# Designing an antibody Fv against EpsJ

The target is the putative glycosyltransferase EpsJ from Bacillota, possibly a single domain of it.

Target sequence: MDDLISVIIPCFNVEKYINRCLESVLRQTYQRLEIILVDDGSTDCTGSICDRYSKENEKIKVIHKENGGASSARNLGMMHATGKYIGFVDSDDWISDDFYSYLYELMITYNADIAECGYRLMDTCKSTIVCSEEINILNNSGLWTISSG

Starting Fv, numbered sequentially along each chain: VH: DVQLQESGPSLVKPSQTLSLTCSVTGDSVTSNSWSWIRKFPGNRLEYMGFVKSDGSTEYNPSLKSRISITRDTSKNQYYLDLNSVTTEDTATYYCANGSLSYWGQGTLVTVSA VL: DIVLTQSPATLSVTPGNSVSLSCRASQSISSFLHWYQQKSHESPRLLIKYVSVSMSGIPSRFSGSGSGTDFTLSINSVETEDFGMYFCQQNKDDPQTFGGGTKLEIK

Backbone model:
Amino acid sequence: MDDLISVIIPCFNVEKYINRCLESVLRQTYQRLEIILVDDGSTDCTGSICDRYSKENEKIKVIHKENGGASSARNLGMMHATGKYIGFVDSDDWISDDFYSYLYELMITYNADIAECGYRLMDTCKSTIVCSEEINILNNSGLWTISSG
Amino acid sequence: DVQLQESGPSLVKPSQTLSLTCSVTGDSVTSNSWSWIRKFPGNRLEYMGFVKSDGSTEYNPSLKSRISITRDTSKNQYYLDLNSVTTEDTATYYCANGSLSYWGQGTLVTVSA
Amino acid sequence: DIVLTQSPATLSVTPGNSVSLSCRASQSISSFLHWYQQKSHESPRLLIKYVSVSMSGIPSRFSGSGSGTDFTLSINSVETEDFGMYFCQQNKDDPQTFGGGTKLEIK
């Protein structure tokens, strides 16, 4: 049984990028996702784009707050998260289709509390490649670095 | 992958209710909003409305008094009922997800005496 | 309701040439404009969302531009598989509406 991952996406004046980011999260091969968009007081169309996505996709929740910076937005998103694991995606980035499937398998395989790899990869990389050359895993046994390949 | 399939009658008489079913596979009807769209002769597309997993709906105001969209989560299906049809309701009817990124094959419904 | 006007109604092109399809909104819809392709006897296929975001699997020869009330779908080096109907659609205001379409046909 797949565990729920909460994906937190802080958003501030990213109307030009947020669509690409959200489409990449919605098409993930990992299905058990909760997507939490935190609109940090945007003054452009970011907030209304987020609201339309939430209206059309039940996996997406939107929180609007007064501007307080990315850390305050991430913290508010984490307070609403219900998943066993927390993921973060920058609203001006996008991720490969298997991004969370890959990270989830690594976390299970290494009994990790934290796993990370590059997620800005598709701007300069092929669409089918997870471009992180190193993966950092932190668990009770220490810090691990894994090369893909 | 998400797949949508329309089913129902191809011929309906005027004044009757047009009833269509959309069967969803590859996703749960509780995971998304689900829409109905129709295409008239002459290639005009009309968004009809949608239903969310909690049963709430939004309808095109032009249809509001005649349209009902419902779902059955146990069958993973959602439905269109269009009351009091006329020949002007002859169209190809499509089911689609809320973002209109997945569409069924479409079913032609003719309204004729 | 927001009216979307597509022009031209029909566009004849020799494969290999490039084309642009126009969609004009009756009021500003910001970036809430999406493009669909529909070939004969097929359902509509979403090509581009929010003006310029290509869906997965869409050939790179398709691109979108515009904002506000004027939007363009560009097809560089048209291929024979590209012939069919093209629709724009807005979801800025309810009800969502579609344009009347542009038929892309072989010259």
């Amino acid at each position: 049984m797949d565990d729920l991952i909460s994906v937190i996406i802080p958003c501030f004046n990213v109307e030009k990028y947020i669509n690409r980011c959200l489409e990449s999260v919605l098409r993930q091969t990992y299905q058990r996702l909760e997507i939490i968009l935190v609109d940090d007081g945007s003054t452009d169309c970011t907030g209304s784009i987020c609201d339309r996505y939430s209206k059309e996709n039940e996996k997406i929740k939107v929180i609007h707050k007064e501007n307080g910076g990315a850390s305050s937005a991430r913290n508010l998103g984490m307070m609403h998260a219900t998943g066993k694991y927390i993921g973060f995606v920058d609203s001006d980035d996008w991720i490969s289709d298997d991004f969370y499937s890959y990270l989830y398998e690594l976390m299970i395989t290494y009994n990790a509390d934290i796993a990370e790899c590059g997620y800005r990869l598709m701007d300069t990389c092929k669409s089918t490649i997870v471009c992180s050359e190193e993966i950092n895993i932190l668990n009770n046994s220490g810090l691990w670095t894994i090369s893909s390949g | 992958d998400v797949q949508l399939q329309e089913s129902g009658p191809s011929l309906v008489k005027p004044s009757q209710t047009l009833s269509l079913t959309c069967s969803v596979t590859g996703d749960s009807v509780t995971s998304n909003s689900w829409s109905w769209i129709r295409k008239f002769p002459g290639n005009r597309l009309e968004y009809m409305g949608f239903v969310k997993s909690d049963g709430s709906t939004e309808y095109n105001p032009s249809l509001k008094s005649r349209i009902s969209i419902t779902r059955d989560t146990s069958k993973n299906q959602y439905y269109l009922d269009l009351n009091s049809v006329t020949t002007e309701d002859t169209a190809t009817y499509y089911c689609a997800n809320g973002s209109l990124s997945y569409w069924g094959q479409g079913t032609l419904v003719t309204v004729s005496a | 309701d927001i009216v979307l006007t597509q022009s031209p109604a029909t566009l004849s092109v020799t494969p290999g040439n490039s084309v642009s399809l126009s969609c004009r909104a009756s009021q500003s819809i910001s970036s809430f404009l999406h493009w669909y392709q529909q070939k004969s006897h097929e359902s509509p296929r979403l090509l581009i969302k929010y003006v310029s975001v290509s869906m997965s699997g869409i050939p790179s020869r398709f691109s979108g531009s515009g904002s506000g009330t004027d939007f363009t779908l560009s097809i560089n080096s048209v291929e024979t598989e590209d012939f069919g109907m093209y629709f724009c659609q807005q979801n800025k205001d309810d009800p969502q509406t579609f344009g009347g379409g542009t038929k892309l046909e072989i010259k």

All structures and outcomes here come from computation, not experiment.

## Candidate 1

With heavy p.Ser53Gly + heavy p.Gly98Tyr, predicted affinity sinks far below that of the starting Fv, our working design. Heavy Ser53 in CDR-H2 hydrogen-bonds to target Glu58, while heavy Gly98 in CDR-H3 grazes target Glu56. The variant cannot be placed reliably. Either the lost hydroxyl or the added bulk could be responsible.

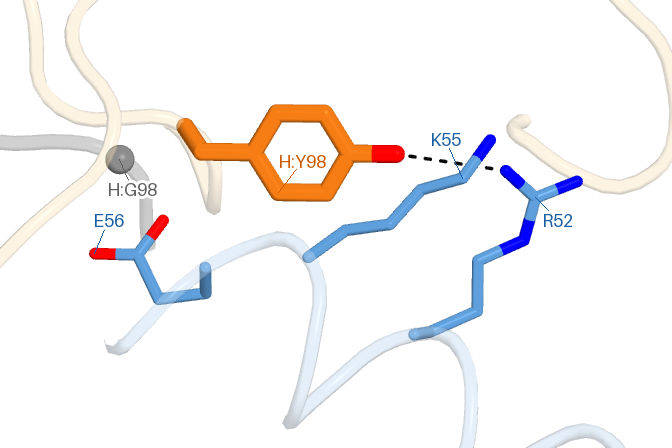
Heavy p.Gly98Tyr near target Arg52, Lys55 and Glu56, with the old residue gray, the new orange and the target's blue. Dashes in these pictures mark polar contacts in a single prediction; the text counts only contacts that most of the models share.

## Candidate 2

In the heavy p.Ser31Asp + heavy p.Ser33Glu variant, modelled recognition is much poorer than in the working design. Both CDR-H1 serines lightly touch target Glu58, and heavy Ser33 also borders target Lys55 and Glu56. No dependable binding geometry emerges. The added acids may be repelled by these glutamates, though neither swap is tested alone.

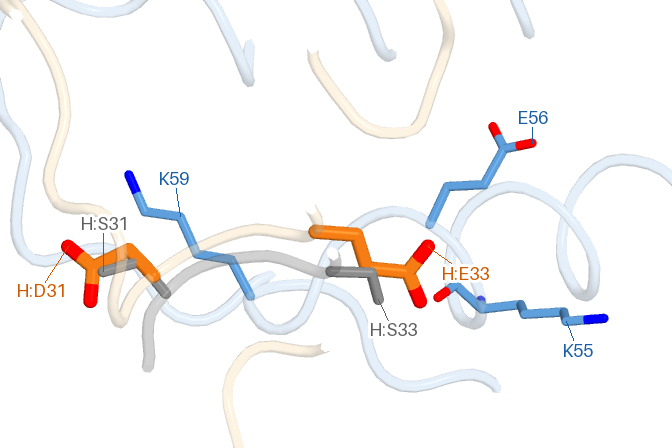
Heavy p.Ser31Asp + heavy p.Ser33Glu with target Lys55, Glu56 and Lys59.

## Candidate 3

With heavy p.Lys52Trp + heavy p.Gly98Asn, the binder is expected to grip far less well. The original residues skim target Glu58 and Glu56 respectively, and the variant's placement is uncertain. Losing a positive charge beside these acids may hurt, as may putting a side chain where glycine had none.

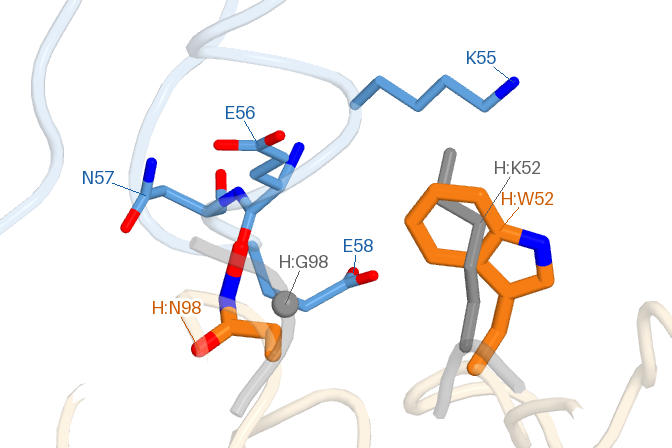
Heavy p.Lys52Trp + heavy p.Gly98Asn with target Lys55, Glu56, Asn57 and Glu58.

## Candidate 4

Once light p.Asn91Asp is in the sequence, computed affinity is much lower. Light Asn91 in CDR-L3 rests against target Arg52, makes a backbone hydrogen bond with it, and hydrogen-bonds to target Glu56. The variant yields no trustworthy complex. Aspartate keeps the size but trades a hydrogen-bond donor for a negative charge, which probably repels that glutamate.

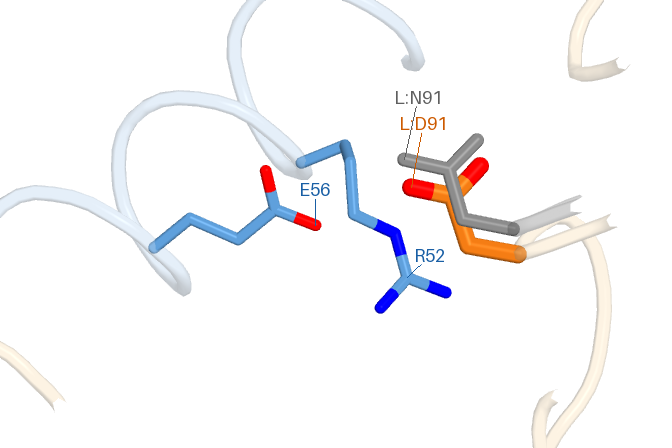
Light p.Asn91Asp with target Arg52 and Glu56.

## Candidate 5

Light p.Tyr50Asp is predicted to reduce affinity sharply compared with the working design. Light Tyr50 in CDR-L2 lies against target Asn19, Ile49 and Tyr53, whereas aspartate leaves the binding arrangement unresolved. A carboxylate is costly to strip of water and may suit this partly nonpolar patch poorly.

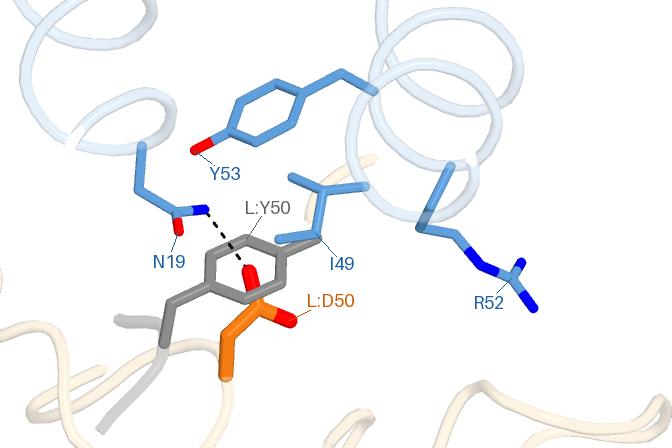
Light p.Tyr50Asp with target Asn19, Ile49, Arg52 and Tyr53.

## Candidate 6

Heavy p.Ser101Glu + light p.Val53Leu is expected to make a more potent binder. Light Val53 in CDR-L2 touches only target Asn19, while the longer leucine also reaches target Arg20 and Glu23 on the same helix. Heavy position 101 has no consistent contact before or after. Broader packing is a plausible explanation, but the swaps are not separated. Both enter the working design.

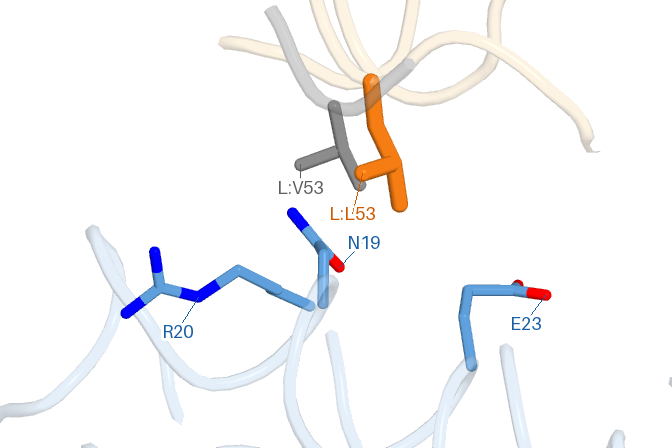
Light p.Val53Leu with target Asn19, Arg20 and Glu23.

## Candidate 7

The light p.Ser31Trp variant's predicted affinity stays about level with the working design. Light Ser31 in CDR-L1 just brushes target Ile49. Tryptophan spreads over target Glu15, Lys16 and Cys45 and hydrogen-bonds to that glutamate, while light Tyr50 gains contact with target Ile49. These additions bring no evident benefit, so serine stays.

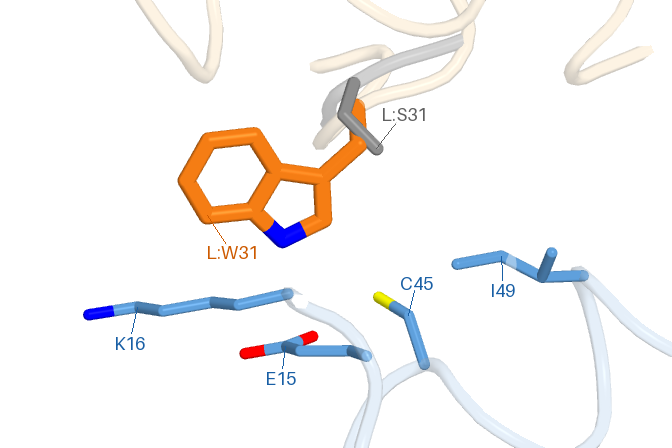
Light p.Ser31Trp with target Glu15, Lys16, Cys45 and Ile49.

## Candidate 8

In the heavy p.Ser31Lys + light p.Tyr50Gln variant, computed recognition is far poorer than in the working design. Heavy position 31 remains in marginal contact with target Glu58. Light Gln50 still touches target Asn19 and adds a hydrogen bond there, but loses target Tyr53. These modest changes explain neither the size of the drop nor which swap causes it.

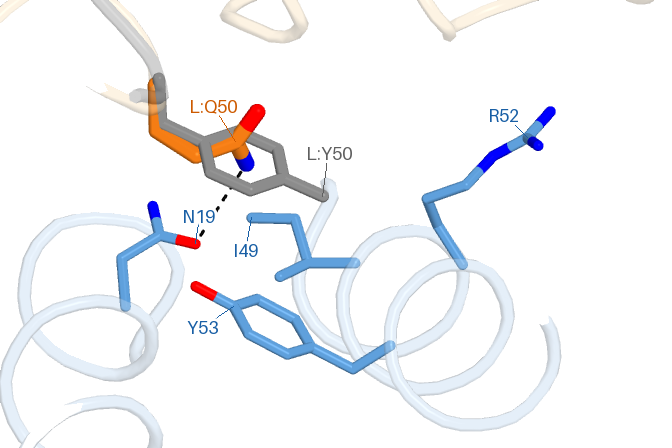
Light p.Tyr50Gln with target Asn19, Ile49, Arg52 and Tyr53.

## Candidate 9

With light p.Ser30Arg, the modelled binder grips about as well as before. Light Ser30 in CDR-L1 scarcely reaches target Cys45, and arginine settles against it. No salt bridge forms, and the extra contact may only offset the cost of ordering a flexible side chain. The swap is not kept.

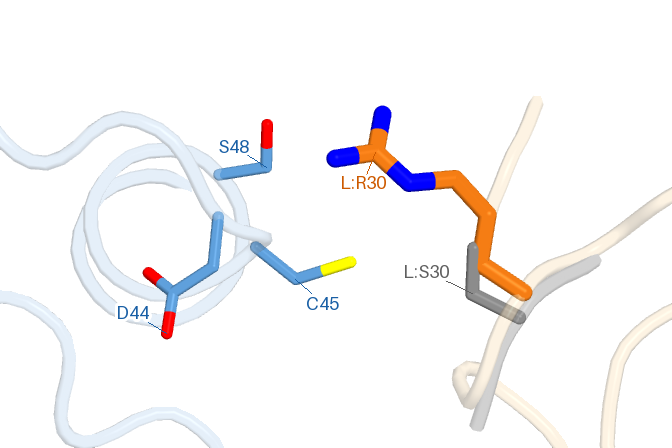
Light p.Ser30Arg with target Asp44, Cys45 and Ser48.

## Candidate 10

Once light p.Asn91Gln + light p.Asp93Gln is in place, expected affinity is far lower. Light Asn91 bonds to target Arg52 and Glu56, and light Asp93 sits at the edge of that arginine. The new contacts cannot be assigned reliably. A longer amide may misalign the hydrogen bonds, or losing the acid may weaken attraction to the arginine.

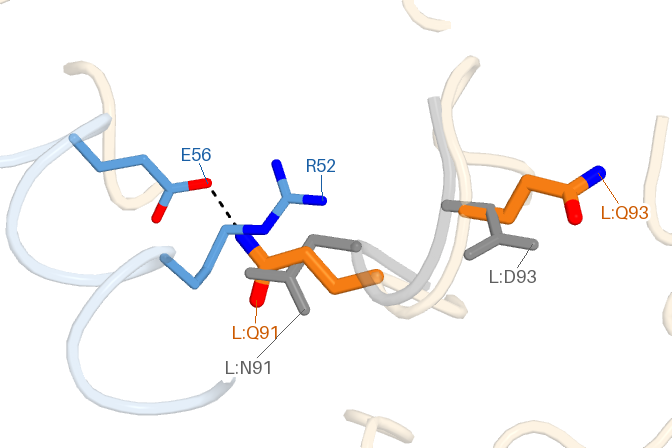
Light p.Asn91Gln + light p.Asp93Gln with target Arg52 and Glu56.

## Candidate 11

Light p.Phe32Trp + light p.Lys49Arg is predicted to reduce affinity greatly. Light Phe32 in CDR-L1 covers target Ser48 and Ile49, and light Lys49, a framework residue, forms a salt bridge with target Glu23. No convincing complex is found for the variant. Both swaps preserve chemical character but add bulk, so space may be tight at either site.

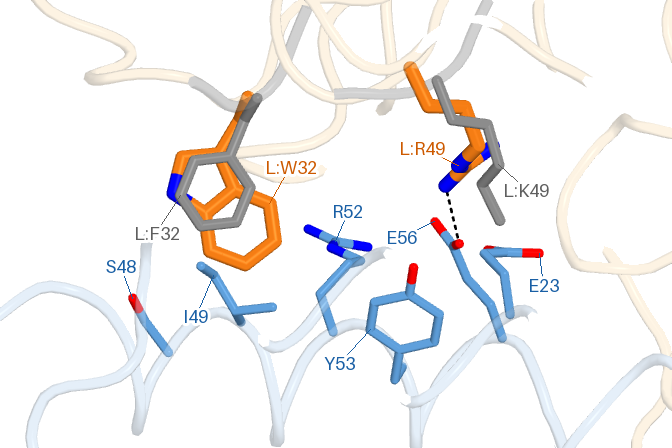
Light p.Phe32Trp + light p.Lys49Arg with target Glu23, Ser48, Ile49, Arg52, Tyr53 and Glu56.

## Candidate 12

Heavy p.Ser53Asn + light p.Gln96Arg is predicted to render the binder more potent. Light Gln96 in CDR-L3 only skims target Arg52 and Glu56. Arginine lies against that glutamate and forms a salt bridge, despite approaching the like charge of target Arg52. Heavy Asn53 retains the packing and backbone hydrogen bond with target Glu58, though serine's other hydrogen bond is absent here. The salt bridge may outweigh these costs, but neither swap is isolated. Both join the working design.

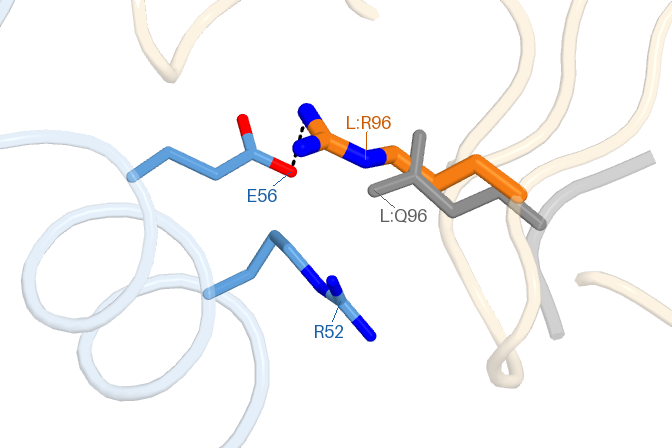
Light p.Gln96Arg with target Arg52 and Glu56.

## Candidate 13

The light p.Met55Asn + light p.Asn91Tyr variant's computed affinity falls far below the working design's. Light Tyr91 keeps the contacts with target Arg52 but loses the hydrogen bond to target Glu56, and light position 55 loses its faint touch on target Glu23. Elsewhere, light Tyr50 shifts from target Tyr53 to Ile49, and light Leu53 leaves target Arg20. The missing hydrogen bond may matter, consistent with earlier replacements of light Asn91, although either swap could contribute.

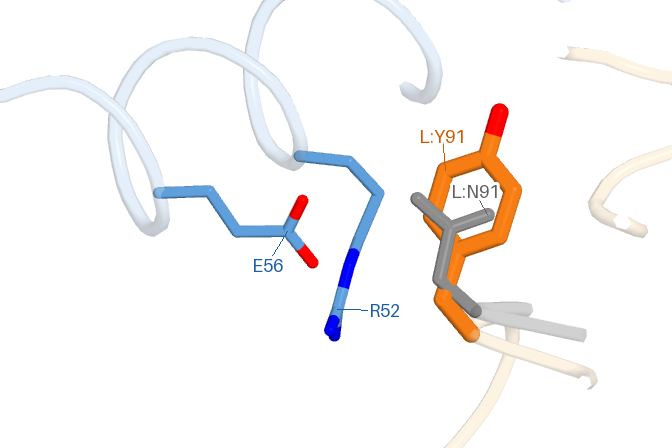
Light p.Asn91Tyr with target Arg52 and Glu56.

## Candidate 14

In the light p.Tyr50Asn variant, predicted recognition roughly equals that of the working design. Tyrosine leans on target Asn19 and Tyr53, while asparagine hydrogen-bonds to both and stays packed against the former. Polar bonds may compensate for the ring, or the ring may contribute little. The working design is unchanged.

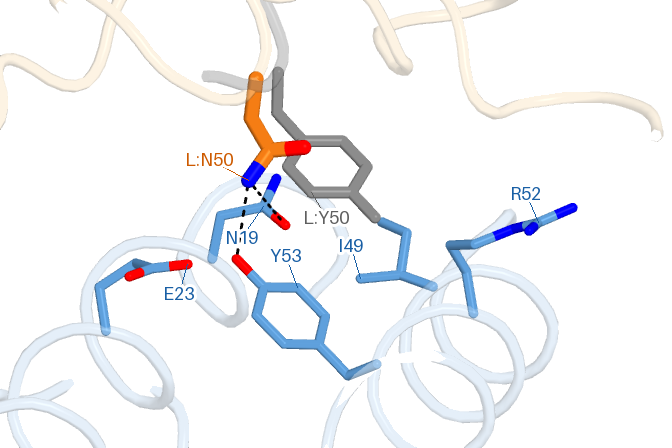
Light p.Tyr50Asn with target Asn19, Glu23, Ile49, Arg52 and Tyr53.

## Candidate 15

With light p.Tyr50Gly, the binder is expected to grip better. Glycine gives up the ring's packing against target Asn19 and Tyr53 and merely grazes the former, but light Lys49 now rests against target Tyr53. Removing the side chain may let its neighbour settle in, without burying a charged or polar group as aspartate, glutamine or asparagine might. The working design takes this swap.

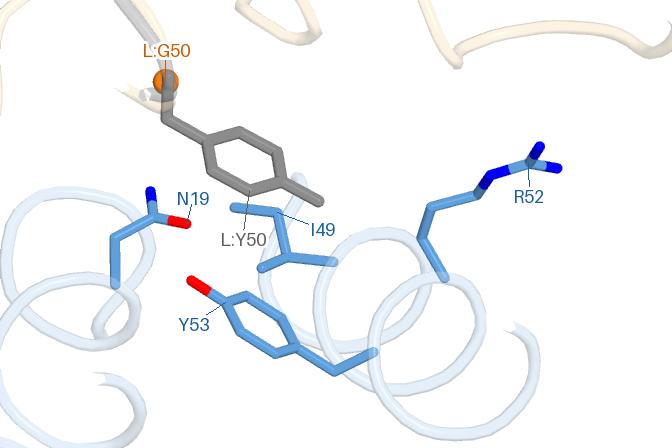
Light p.Tyr50Gly with target Asn19, Ile49, Arg52 and Tyr53.

## Candidate 16

Once heavy p.Ser33Lys + light p.Asp94Asn is introduced, modelled affinity is much lower. In the working design, heavy Ser33 sits against target Glu58, and light Asp94 in CDR-L3 forms salt bridges with target Arg52 and Lys55. The variant has no reliable placement. Neutral asparagine cannot keep those bridges, and lysine may crowd the serine's site, so either could explain the loss.

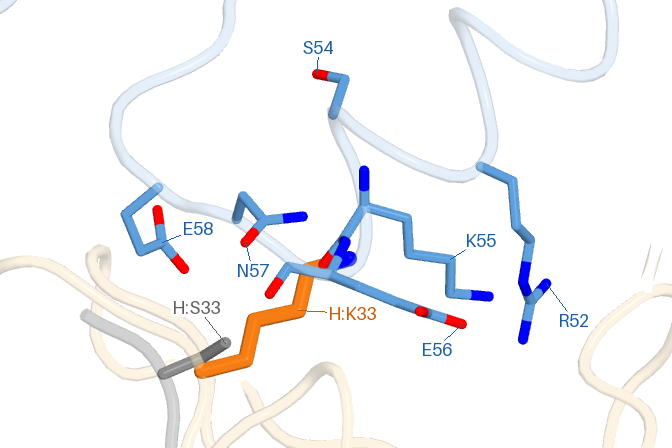
Heavy p.Ser33Lys, overlaid on the working design's pose, with target Arg52 and Ser54 through Glu58.

## The final design and what the target wants

Candidate 15 is the best overall and is predicted to bind far better than the start. It carries heavy p.Ser53Asn + heavy p.Ser101Glu + light p.Tyr50Gly + light p.Val53Leu + light p.Gln96Arg.

Final sequence: VH: DVQLQESGPSLVKPSQTLSLTCSVTGDSVTSNSWSWIRKFPGNRLEYMGFVKNDGSTEYNPSLKSRISITRDTSKNQYYLDLNSVTTEDTATYYCANGSLEYWGQGTLVTVSA VL: DIVLTQSPATLSVTPGNSVSLSCRASQSISSFLHWYQQKSHESPRLLIKGVSLSMSGIPSRFSGSGSGTDFTLSINSVETEDFGMYFCQQNKDDPRTFGGGTKLEIK

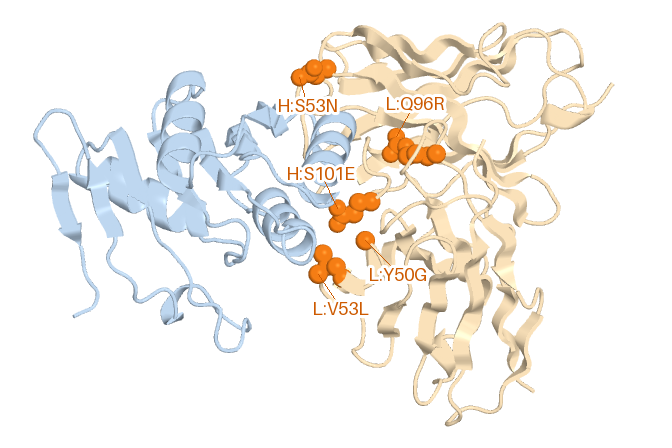
The final complex, with the target pale blue, the binder pale orange and the changed side chains as orange spheres.

The predictions favor complementary partners for the target's charged stretch from Arg52 to Glu58. Acidic light Asp94 pairs with target Arg52 and Lys55, and that lysine also meets heavy Glu58 and the ring of heavy Phe50. Target Glu56 takes an amide from light Asn91, a positive charge from light Arg96 and a backbone hydrogen bond with heavy Ser99. Target Glu58 is held by small heavy Ser33, basic heavy Lys52 and polar heavy Asn53.

Along the adjoining helical surface, they favor aromatic light Phe32 against target Ser48, Ile49 and Arg52, basic light Lys49 beside target Glu23, and aliphatic light Leu53 across target Asn19, Arg20 and Glu23. Glycine fares best of the residues tried at light position 50, while larger side chains at light positions 30 and 31 offer no clear gain.

The predictions argue most directly against aspartate at light positions 50 and 91. With less certainty, because the swaps come in pairs, they also disfavor other replacements of light Asn91, neutralizing light Asp94, enlarging light Phe32, light Lys49 or heavy Gly98, and placing charges at heavy positions 31 and 33.